# Side-chain replacements in a minibinder for MsrA

The target is the bacterial peptide methionine sulfoxide reductase MsrA, possibly a single domain of it.

Target sequence: MSRSMPIPKIAPEGLEFATLAGGCFWCLETALFEVKGVVDVESGYAGSGHTPATYEAVCTGDTGLAEVVHILFDPAVLTYEDLLKIFFVLHDPTTLNRQGNDVGTQYRSAIFTHNDTQAQVAREMKSWVTQVIEQTVVTEITPFVAEQYTRAEDYHQEYFEHNPENTYCQMVIPYKLSKLRANFVGMLK

Starting minibinder: MMSFKEIALIASIKGIDFFANDYSFDVELYEGLSEDEQERFNFLLAIYGEKGYDAFIEQYRRR

Computed backbone of the complex, before any changes:
């Protein structure tokens, strides 16, 4: 299955955007595409900073941009609240400007909200996760600004699907997929 | 990859009684929880696996 076309800039009728940062976008792209109600996922860059962004620039950690997955989903099938629960299970939201061994502001935990309802749900979910795990959740919650979003280069899209033998991917992605599949069985395609 | 034990525990908690021995008691506990408590338990189990059960029980005992 190939997603060769960019996600449109305007959500099709009945669909909604979500934009989430939780470490390497290869990992989240692969995992979240398995979720029922996720119509499409693309890897990109978001946040205040230099735009249009390139992978080389973002990798410096100096741009203020985060690696994100930009998601088109069907809210009649998958609620934003449930999408965020999956998001919080799939990454560590307690480490400032890092995700495991990936250190830098580009790997930070963040939710880029597309409307006031998403902002409210994100704040409530962050508070709930904090109470449940009894640790500080550092996830940034900030409005999505289309002019600050850049779709990542084509070779990043569906990276794990096209490069399953990659050593980094093999060390990280199978664990996240196993966790997703074990805990969200009824919510997967 | 989650262990077989972790998968069985999640299934038992959600009312799937694959392993009636050690996990049948946990089903009664789970079904007696409020919806919010069930969601909290499910989340802790998803994040921490077997240790999530222990974390939930410790929190539950404090109420």

All structures and binding effects here are computed rather than measured, and they may be mistaken.

## 1. F43H+L45I

How does F43H+L45I change affinity for the target?

Prediction: It probably lowers it relative to the reference, meaning the best design so far, here the starting one. Both replacements make the binder's helix 3 different: one swaps a hydrophobic ring for a more polar one, and the other adds a β-branched side chain. Neither design can be placed reliably on the target, so contacts cannot explain the difference. The reference stays.

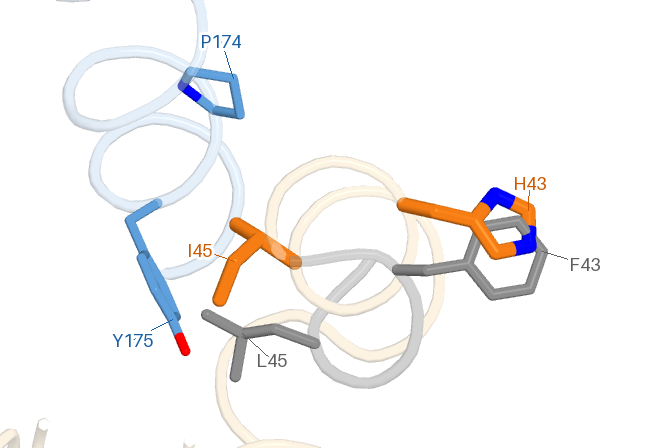
F43H+L45I near target Pro174 and Tyr175, with the old binder overlaid on the new pose; close-ups show old side chains in gray, new ones in orange and target residues in blue. Each close-up shows one of several predicted models, with close polar atoms joined by dashes; the description keeps to bonds found in a majority of the models.

## 2. K14N+I47M

Suppose K14N+I47M were present. Would this design become a poorer binder?

Prediction: No, a far better one, now with a well-defined binding mode. Asn14, in binder helix 1, hydrogen-bonds to target Asn183. Met47, in helix 3, rests against target Pro93, and its backbone hydrogen-bonds to target Lys179. A short amide and a flexible hydrophobic chain may each suit their surroundings better, but their contributions cannot be separated. This variant becomes the reference.

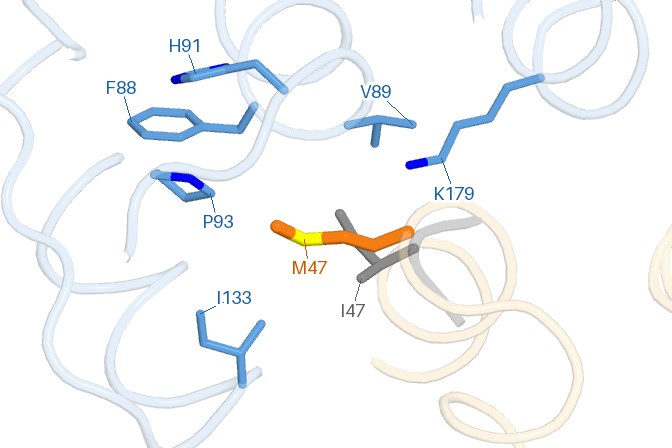
I47M with target Phe88, Val89, His91, Pro93, Ile133 and Lys179.

## 3. R40L

Is the R40L variant a weaker or stronger partner for the target?

Prediction: Much weaker, it appears. Arg40, in binder helix 3, lies against target Val132. Leucine might seem a natural neighbor for valine, yet the variant has no dependable placement. Arginine's reach or positive charge may matter as well as its nonpolar stem. Arg40 stays.

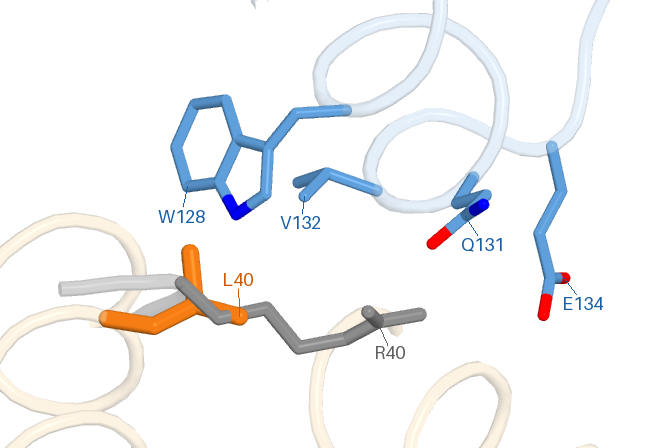
R40L overlaid on the reference pose, with target Trp128, Gln131, Val132 and Glu134.

## 4. F43W+L44Y

Would you expect F43W+L44Y to loosen the binder's hold?

Prediction: Yes, it loosens greatly, and the binding mode becomes uncertain. In the reference, binder Phe43 nestles among target Phe88, Val89, Trp128, Val129 and Ile133, while Leu44 covers target Val132 and Ile133. Both replacements add bulk, and tyrosine also brings a hydroxyl. They may overfill this hydrophobic patch, though either could be responsible. Neither is kept.

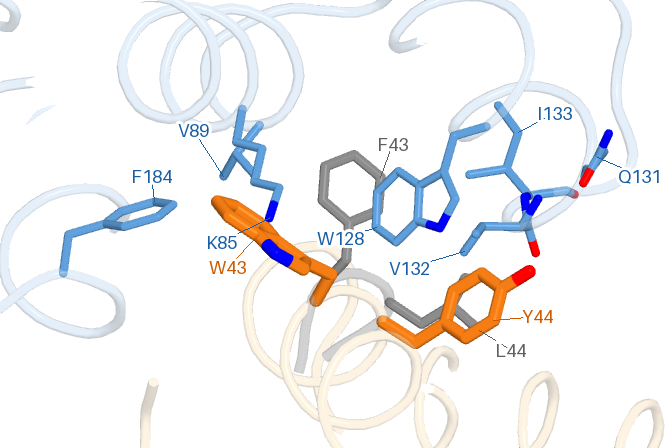
F43W+L44Y overlaid on the reference pose, with target Lys85, Val89, Trp128, Val132, Ile133 and Phe184.

## 5. N42H

How does N42H change affinity for the target?

Prediction: It probably raises it. Asn42, in binder helix 3, makes no lasting contact. His42 hydrogen-bonds to the backbone of target Asn183 and leans on Phe184, a double role suited to a polar aromatic ring.

Elsewhere, binder Asp36 and Arg40 gain hydrogen bonds to target Trp128 and Gln131 respectively, and binder Ala46 meets target Phe184. Met47 loses touch with target Pro93. The benefit may therefore partly reflect a reseating of the helix. This variant becomes the reference.

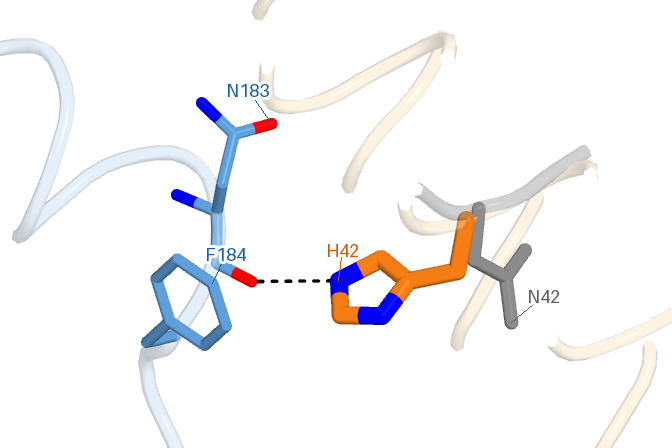
N42H with target Asn183 and Phe184.

## 6. D22K+M47K

Suppose D22K+M47K were present. Would this design become a poorer binder?

Prediction: Yes, a far poorer one, with no clear position on the target. Binder Asp22 lies in a loop and has no regular target partner. Met47 now sits against target Val89 and keeps its backbone bond to Lys179. A charge in that nonpolar spot is the likelier culprit, although this pair alone cannot establish it. The reference stays.

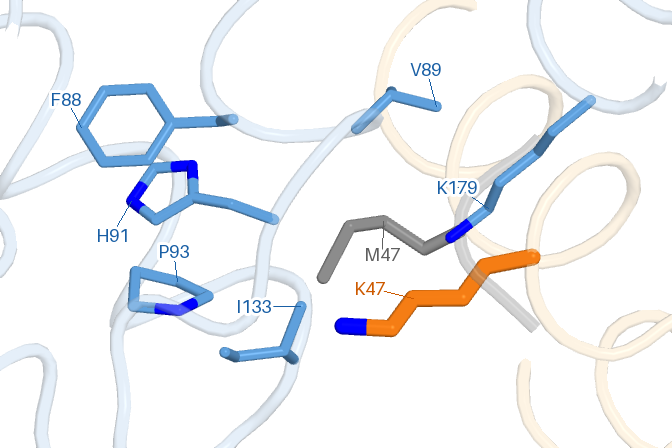
M47K overlaid on the reference pose, with target Phe88, Val89, His91, Pro93, Ile133 and Lys179.

## 7. M47K

Is the M47K variant a weaker or stronger partner for the target?

Prediction: Much weaker, it appears. This replacement alone is enough to leave the binding mode unresolved. Lysine is long and flexible like methionine, but its charged tip is probably costly to bury beside target Val89 and may be repelled by target Lys179. Met47 stays.

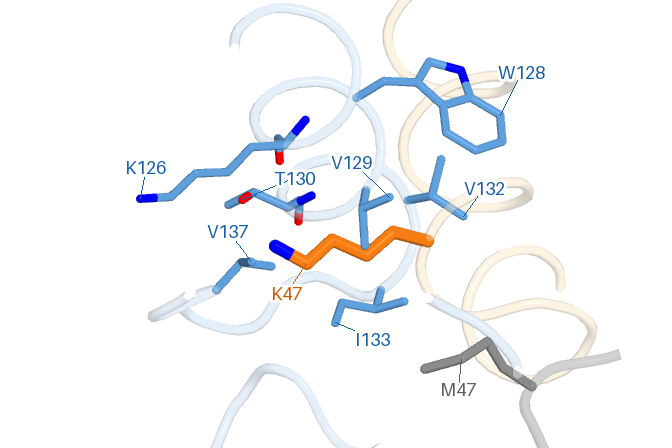
M47K overlaid on the reference pose, with target Trp128, Val129, Val132 and Ile133.

## 8. R40E

Would you expect R40E to loosen the binder's hold?

Prediction: Yes, it loosens sharply, leaving no trustworthy arrangement. In this reference, binder Arg40 lies across target Trp128 and Val132 and hydrogen-bonds to Gln131. Glutamate shortens the side chain and reverses its charge. Together with R40L, this suggests that the position needs length, a positive charge or both. The replacement is dropped.

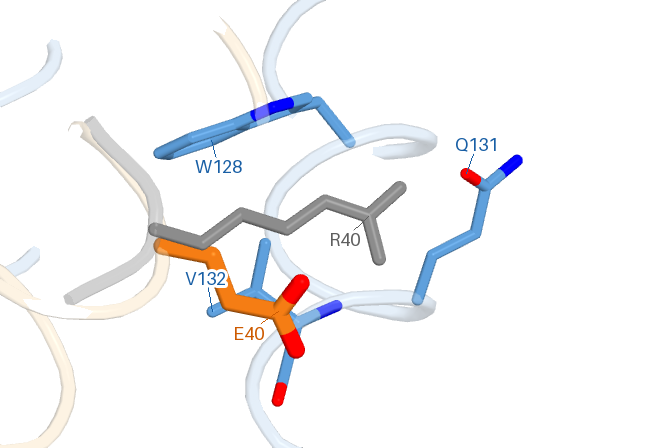
R40E overlaid on the reference pose, with target Trp128, Gln131 and Val132.

## 9. Q59L

How does Q59L change affinity for the target?

Prediction: It probably lowers it. Gln59, in binder helix 4, hydrogen-bonds to the backbone of target Val132 and rests against Glu134. Leucine cannot form that side-chain bond and only grazes the two residues. An exposed stretch of target backbone seems better served by an amide. Gln59 stays.

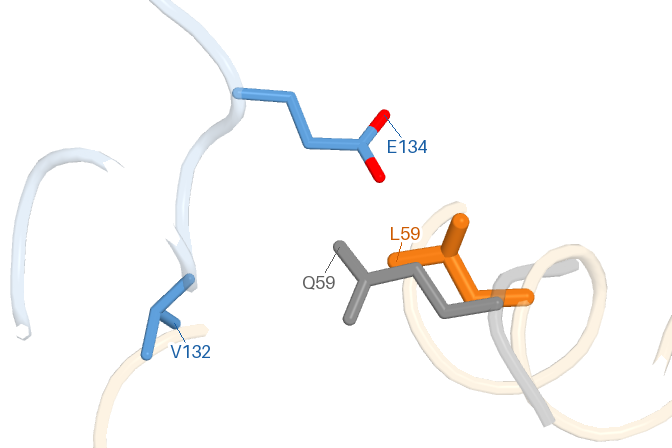
Q59L with target Val132 and Glu134.

## 10. M47G

Suppose M47G were present. Would this design become a poorer binder?

Prediction: Yes, a much poorer one that cannot be placed with confidence. Glycine could in principle keep the backbone bond to target Lys179, but it has no side chain to cover Val89, and it tends to destabilize helices. Avoiding a charge at binder position 47 is apparently not enough. The reference stays.

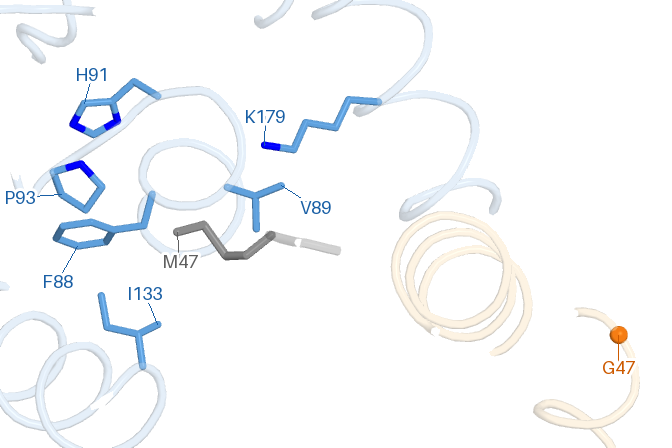
M47G overlaid on the reference pose, with target Phe88, Val89, His91, Pro93, Ile133 and Lys179.

## 11. E39R+R62P

Is the E39R+R62P variant a weaker or stronger partner for the target?

Prediction: Far weaker, it appears, with its placement in doubt. Glu39, in binder helix 3, sits near the like-charged target Glu81, but also forms a salt bridge with Lys85 and touches Trp128. Arginine could relieve one repulsion while creating another. Proline at 62 removes a salt bridge to target Glu134 and may distort the end of helix 4. The blame cannot be divided, and neither is kept.

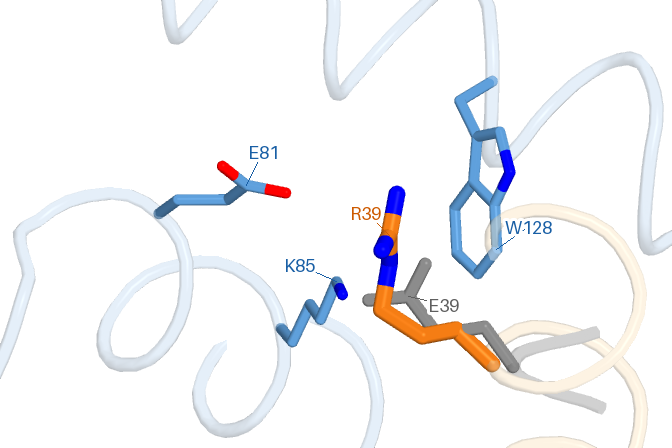
E39R overlaid on the reference pose, with target Glu81, Lys85 and Trp128.

## 12. L44F

Would you expect L44F to loosen the binder's hold?

Prediction: Yes, it loosens greatly, and no convincing pose remains. Binder Leu44 fits against target Val132 and Ile133. Phenylalanine is also hydrophobic, so its larger, rigid ring is the probable difficulty. This agrees with F43W+L44Y, which also put a ring here. Leu44 stays.

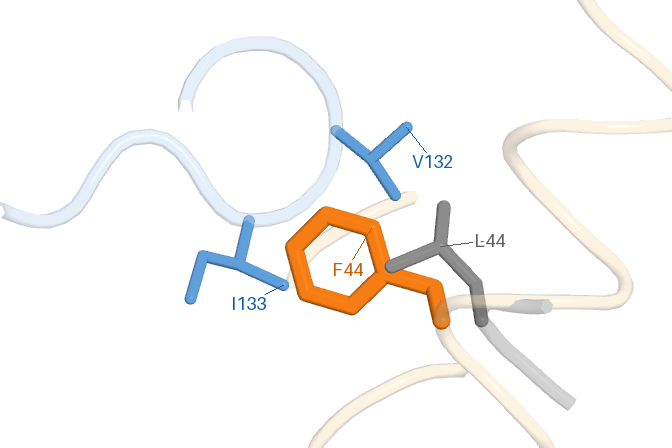
L44F with target Val132 and Ile133.

## 13. M47F

How does M47F change affinity for the target?

Prediction: It probably leaves it about unchanged. Binder Phe47 keeps the backbone bond to target Lys179 and exchanges contact with Val89 for Phe88, Pro93 and Ile133. Binder Phe43 also reaches target Val132, and Tyr48 bonds to the backbone of target Ile133, while Arg40 loses its bond to Gln131. Position 47 seems to have room for a ring, but the new contacts bring no clear gain. Met47 stays.

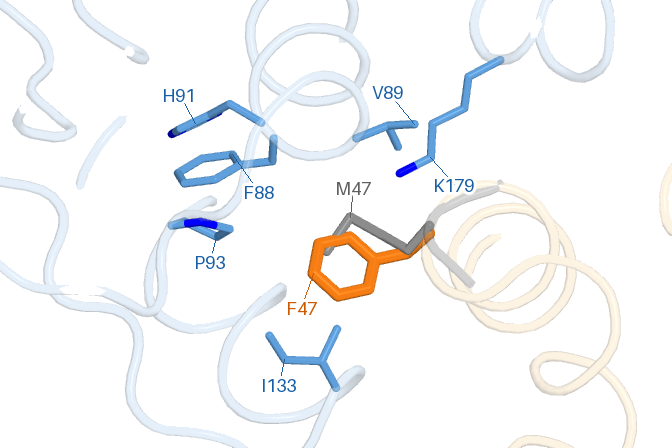
M47F with target Phe88, Val89, His91, Pro93, Ile133 and Lys179.

## 14. S24V+M47K

Suppose S24V+M47K were present. Would this design become a poorer binder?

Prediction: Yes, a far poorer one, again without a reliable pose. Binder Ser24 is a loop residue with no persistent target contact. Lys47 removes the methionine beside target Val89, a change that is damaging by itself, and valine in the loop does not compensate. The reference stays.

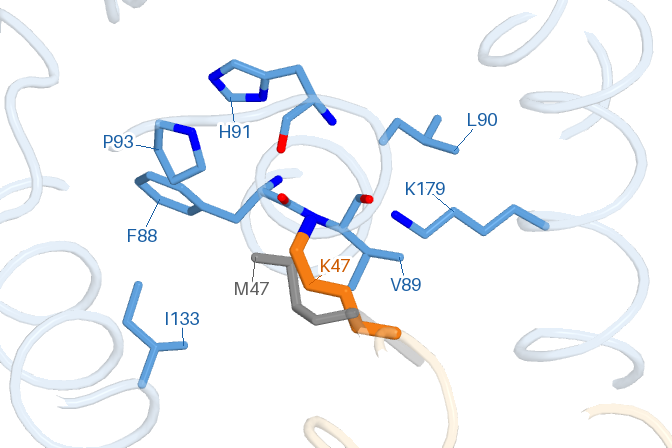
M47K overlaid on the reference pose, with target Phe88, Val89, Leu90, His91, Pro93 and Lys179.

## 15. I13A+A55K

Is the I13A+A55K variant a weaker or stronger partner for the target?

Prediction: Stronger, it appears. In binder helix 1, the smaller Ala13 still touches target Ala182, as isoleucine does. In helix 4, Ala55 has no stable contact, whereas Lys55 stretches along target Ile133 and Glu134 and forms a salt bridge with the latter. That pairing is a plausible source of the gain, though neither replacement is tested alone. Binder Arg40 loses its bond to target Gln131, suggesting that the bond is dispensable. This variant becomes the reference.

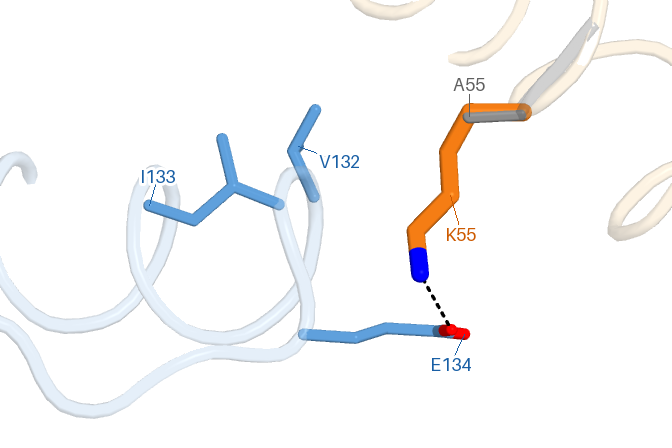
A55K with target Val132, Ile133 and Glu134.

## 16. Y23D+R40K

Would you expect Y23D+R40K to loosen the binder's hold?

Prediction: No, the hold is about the same. Binder loop position 23 engages the target neither as tyrosine nor as aspartate. Lys40 keeps arginine's contact with target Val132 and adds Trp128. Unlike leucine and glutamate, lysine preserves a long stem with a positive tip, which may be why it is tolerated. The reference stays.

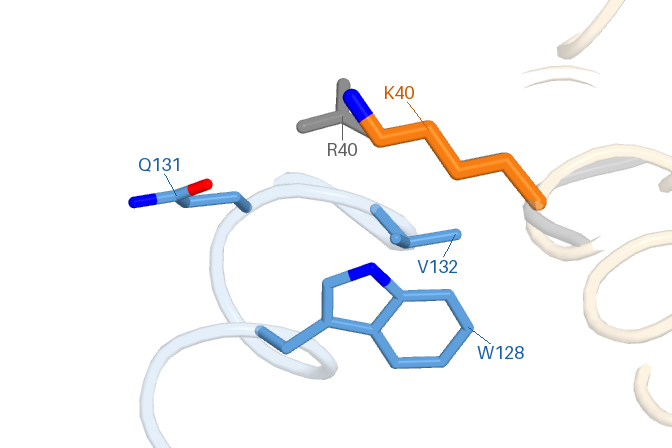
R40K with target Trp128, Gln131 and Val132.

## 17. M2L+M47K

How does M2L+M47K change affinity for the target?

Prediction: It probably lowers it greatly, and the pose is again uncertain. Met2, near the binder's N-terminus, has no consistent target contact. The loss of Met47 against target Val89 is the likely cause, as in the other Lys47 variants. Neither replacement is kept.

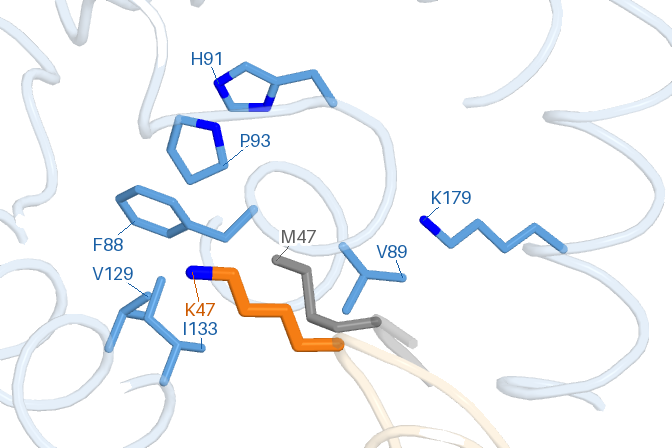
M47K overlaid on the reference pose, with target Phe88, Val89, Pro93, Val129, Ile133 and Lys179.

## 18. S24V+R40K

Suppose S24V+R40K were present. Would this design become a poorer binder?

Prediction: No, it is about as good as before. Binder Val24, like serine, makes no sustained contact, and Lys40 again lies on target Trp128 and Val132. This supports lysine as a workable substitute for Arg40, with no evident advantage. The reference stays.

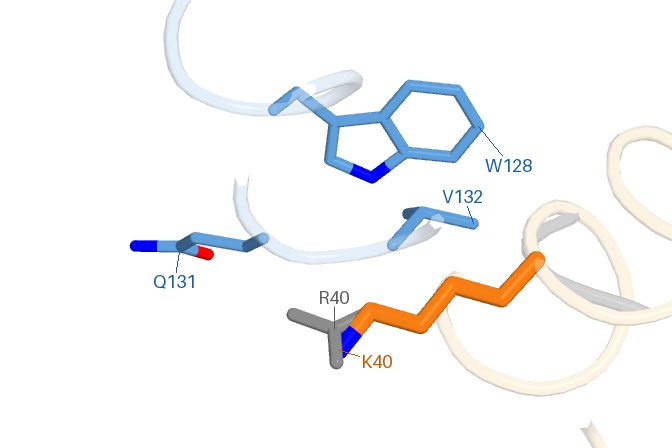
R40K with target Trp128, Gln131 and Val132.

## What does this target want from a binder?

The best design overall is variant 15, carrying I13A+K14N+N42H+I47M+A55K. It is predicted to bind far better than the starting design, through a confidently modelled interface.

Final sequence: MMSFKEIALIASANGIDFFANDYSFDVELYEGLSEDEQERFHFLLAMYGEKGYDKFIEQYRRR

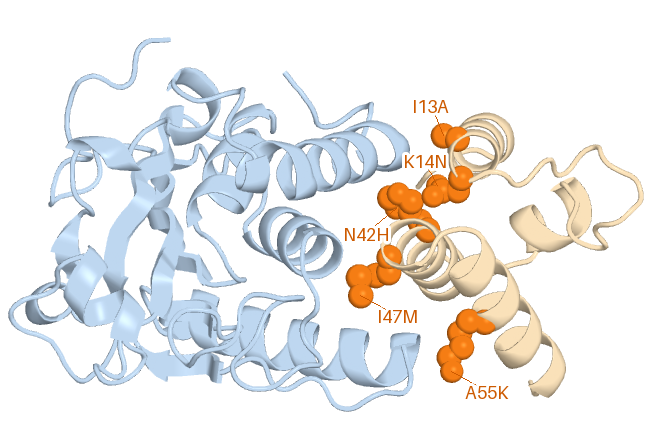
The final complex, with the target in pale blue, the binder in pale orange and side chains that differ from the start as orange spheres.

The predictions favor a closely fitted hydrophobic center on binder helix 3. Phe43 sits among target Phe88, Val89, Trp128, Val129 and Ile133, Leu44 covers Val132 and Ile133, and Ala46 and Met47 meet Val89. Position 47 accepts methionine or phenylalanine, while position 44 appears to need a more compact side chain.

Around that center, they favor polar groups with specific partners. Binder Asn14 bonds to target Asn183, His42 to Lys85 and the Asn183 backbone, and Gln59 to the Val132 backbone. Binder Asp36 and Tyr48 add bonds to target Trp128 and Gln135, though neither is varied. Long, positive side chains suit position 40, over target Val132, and positions 55 and 62, which pair with target Glu134.

The predictions argue against lysine or glycine at binder position 47, an aromatic ring at 44, leucine or glutamate at 40, and leucine at 59. Replacements at 39, 43 and 62 fare poorly but are tried only in pairs, so the case against each is less certain.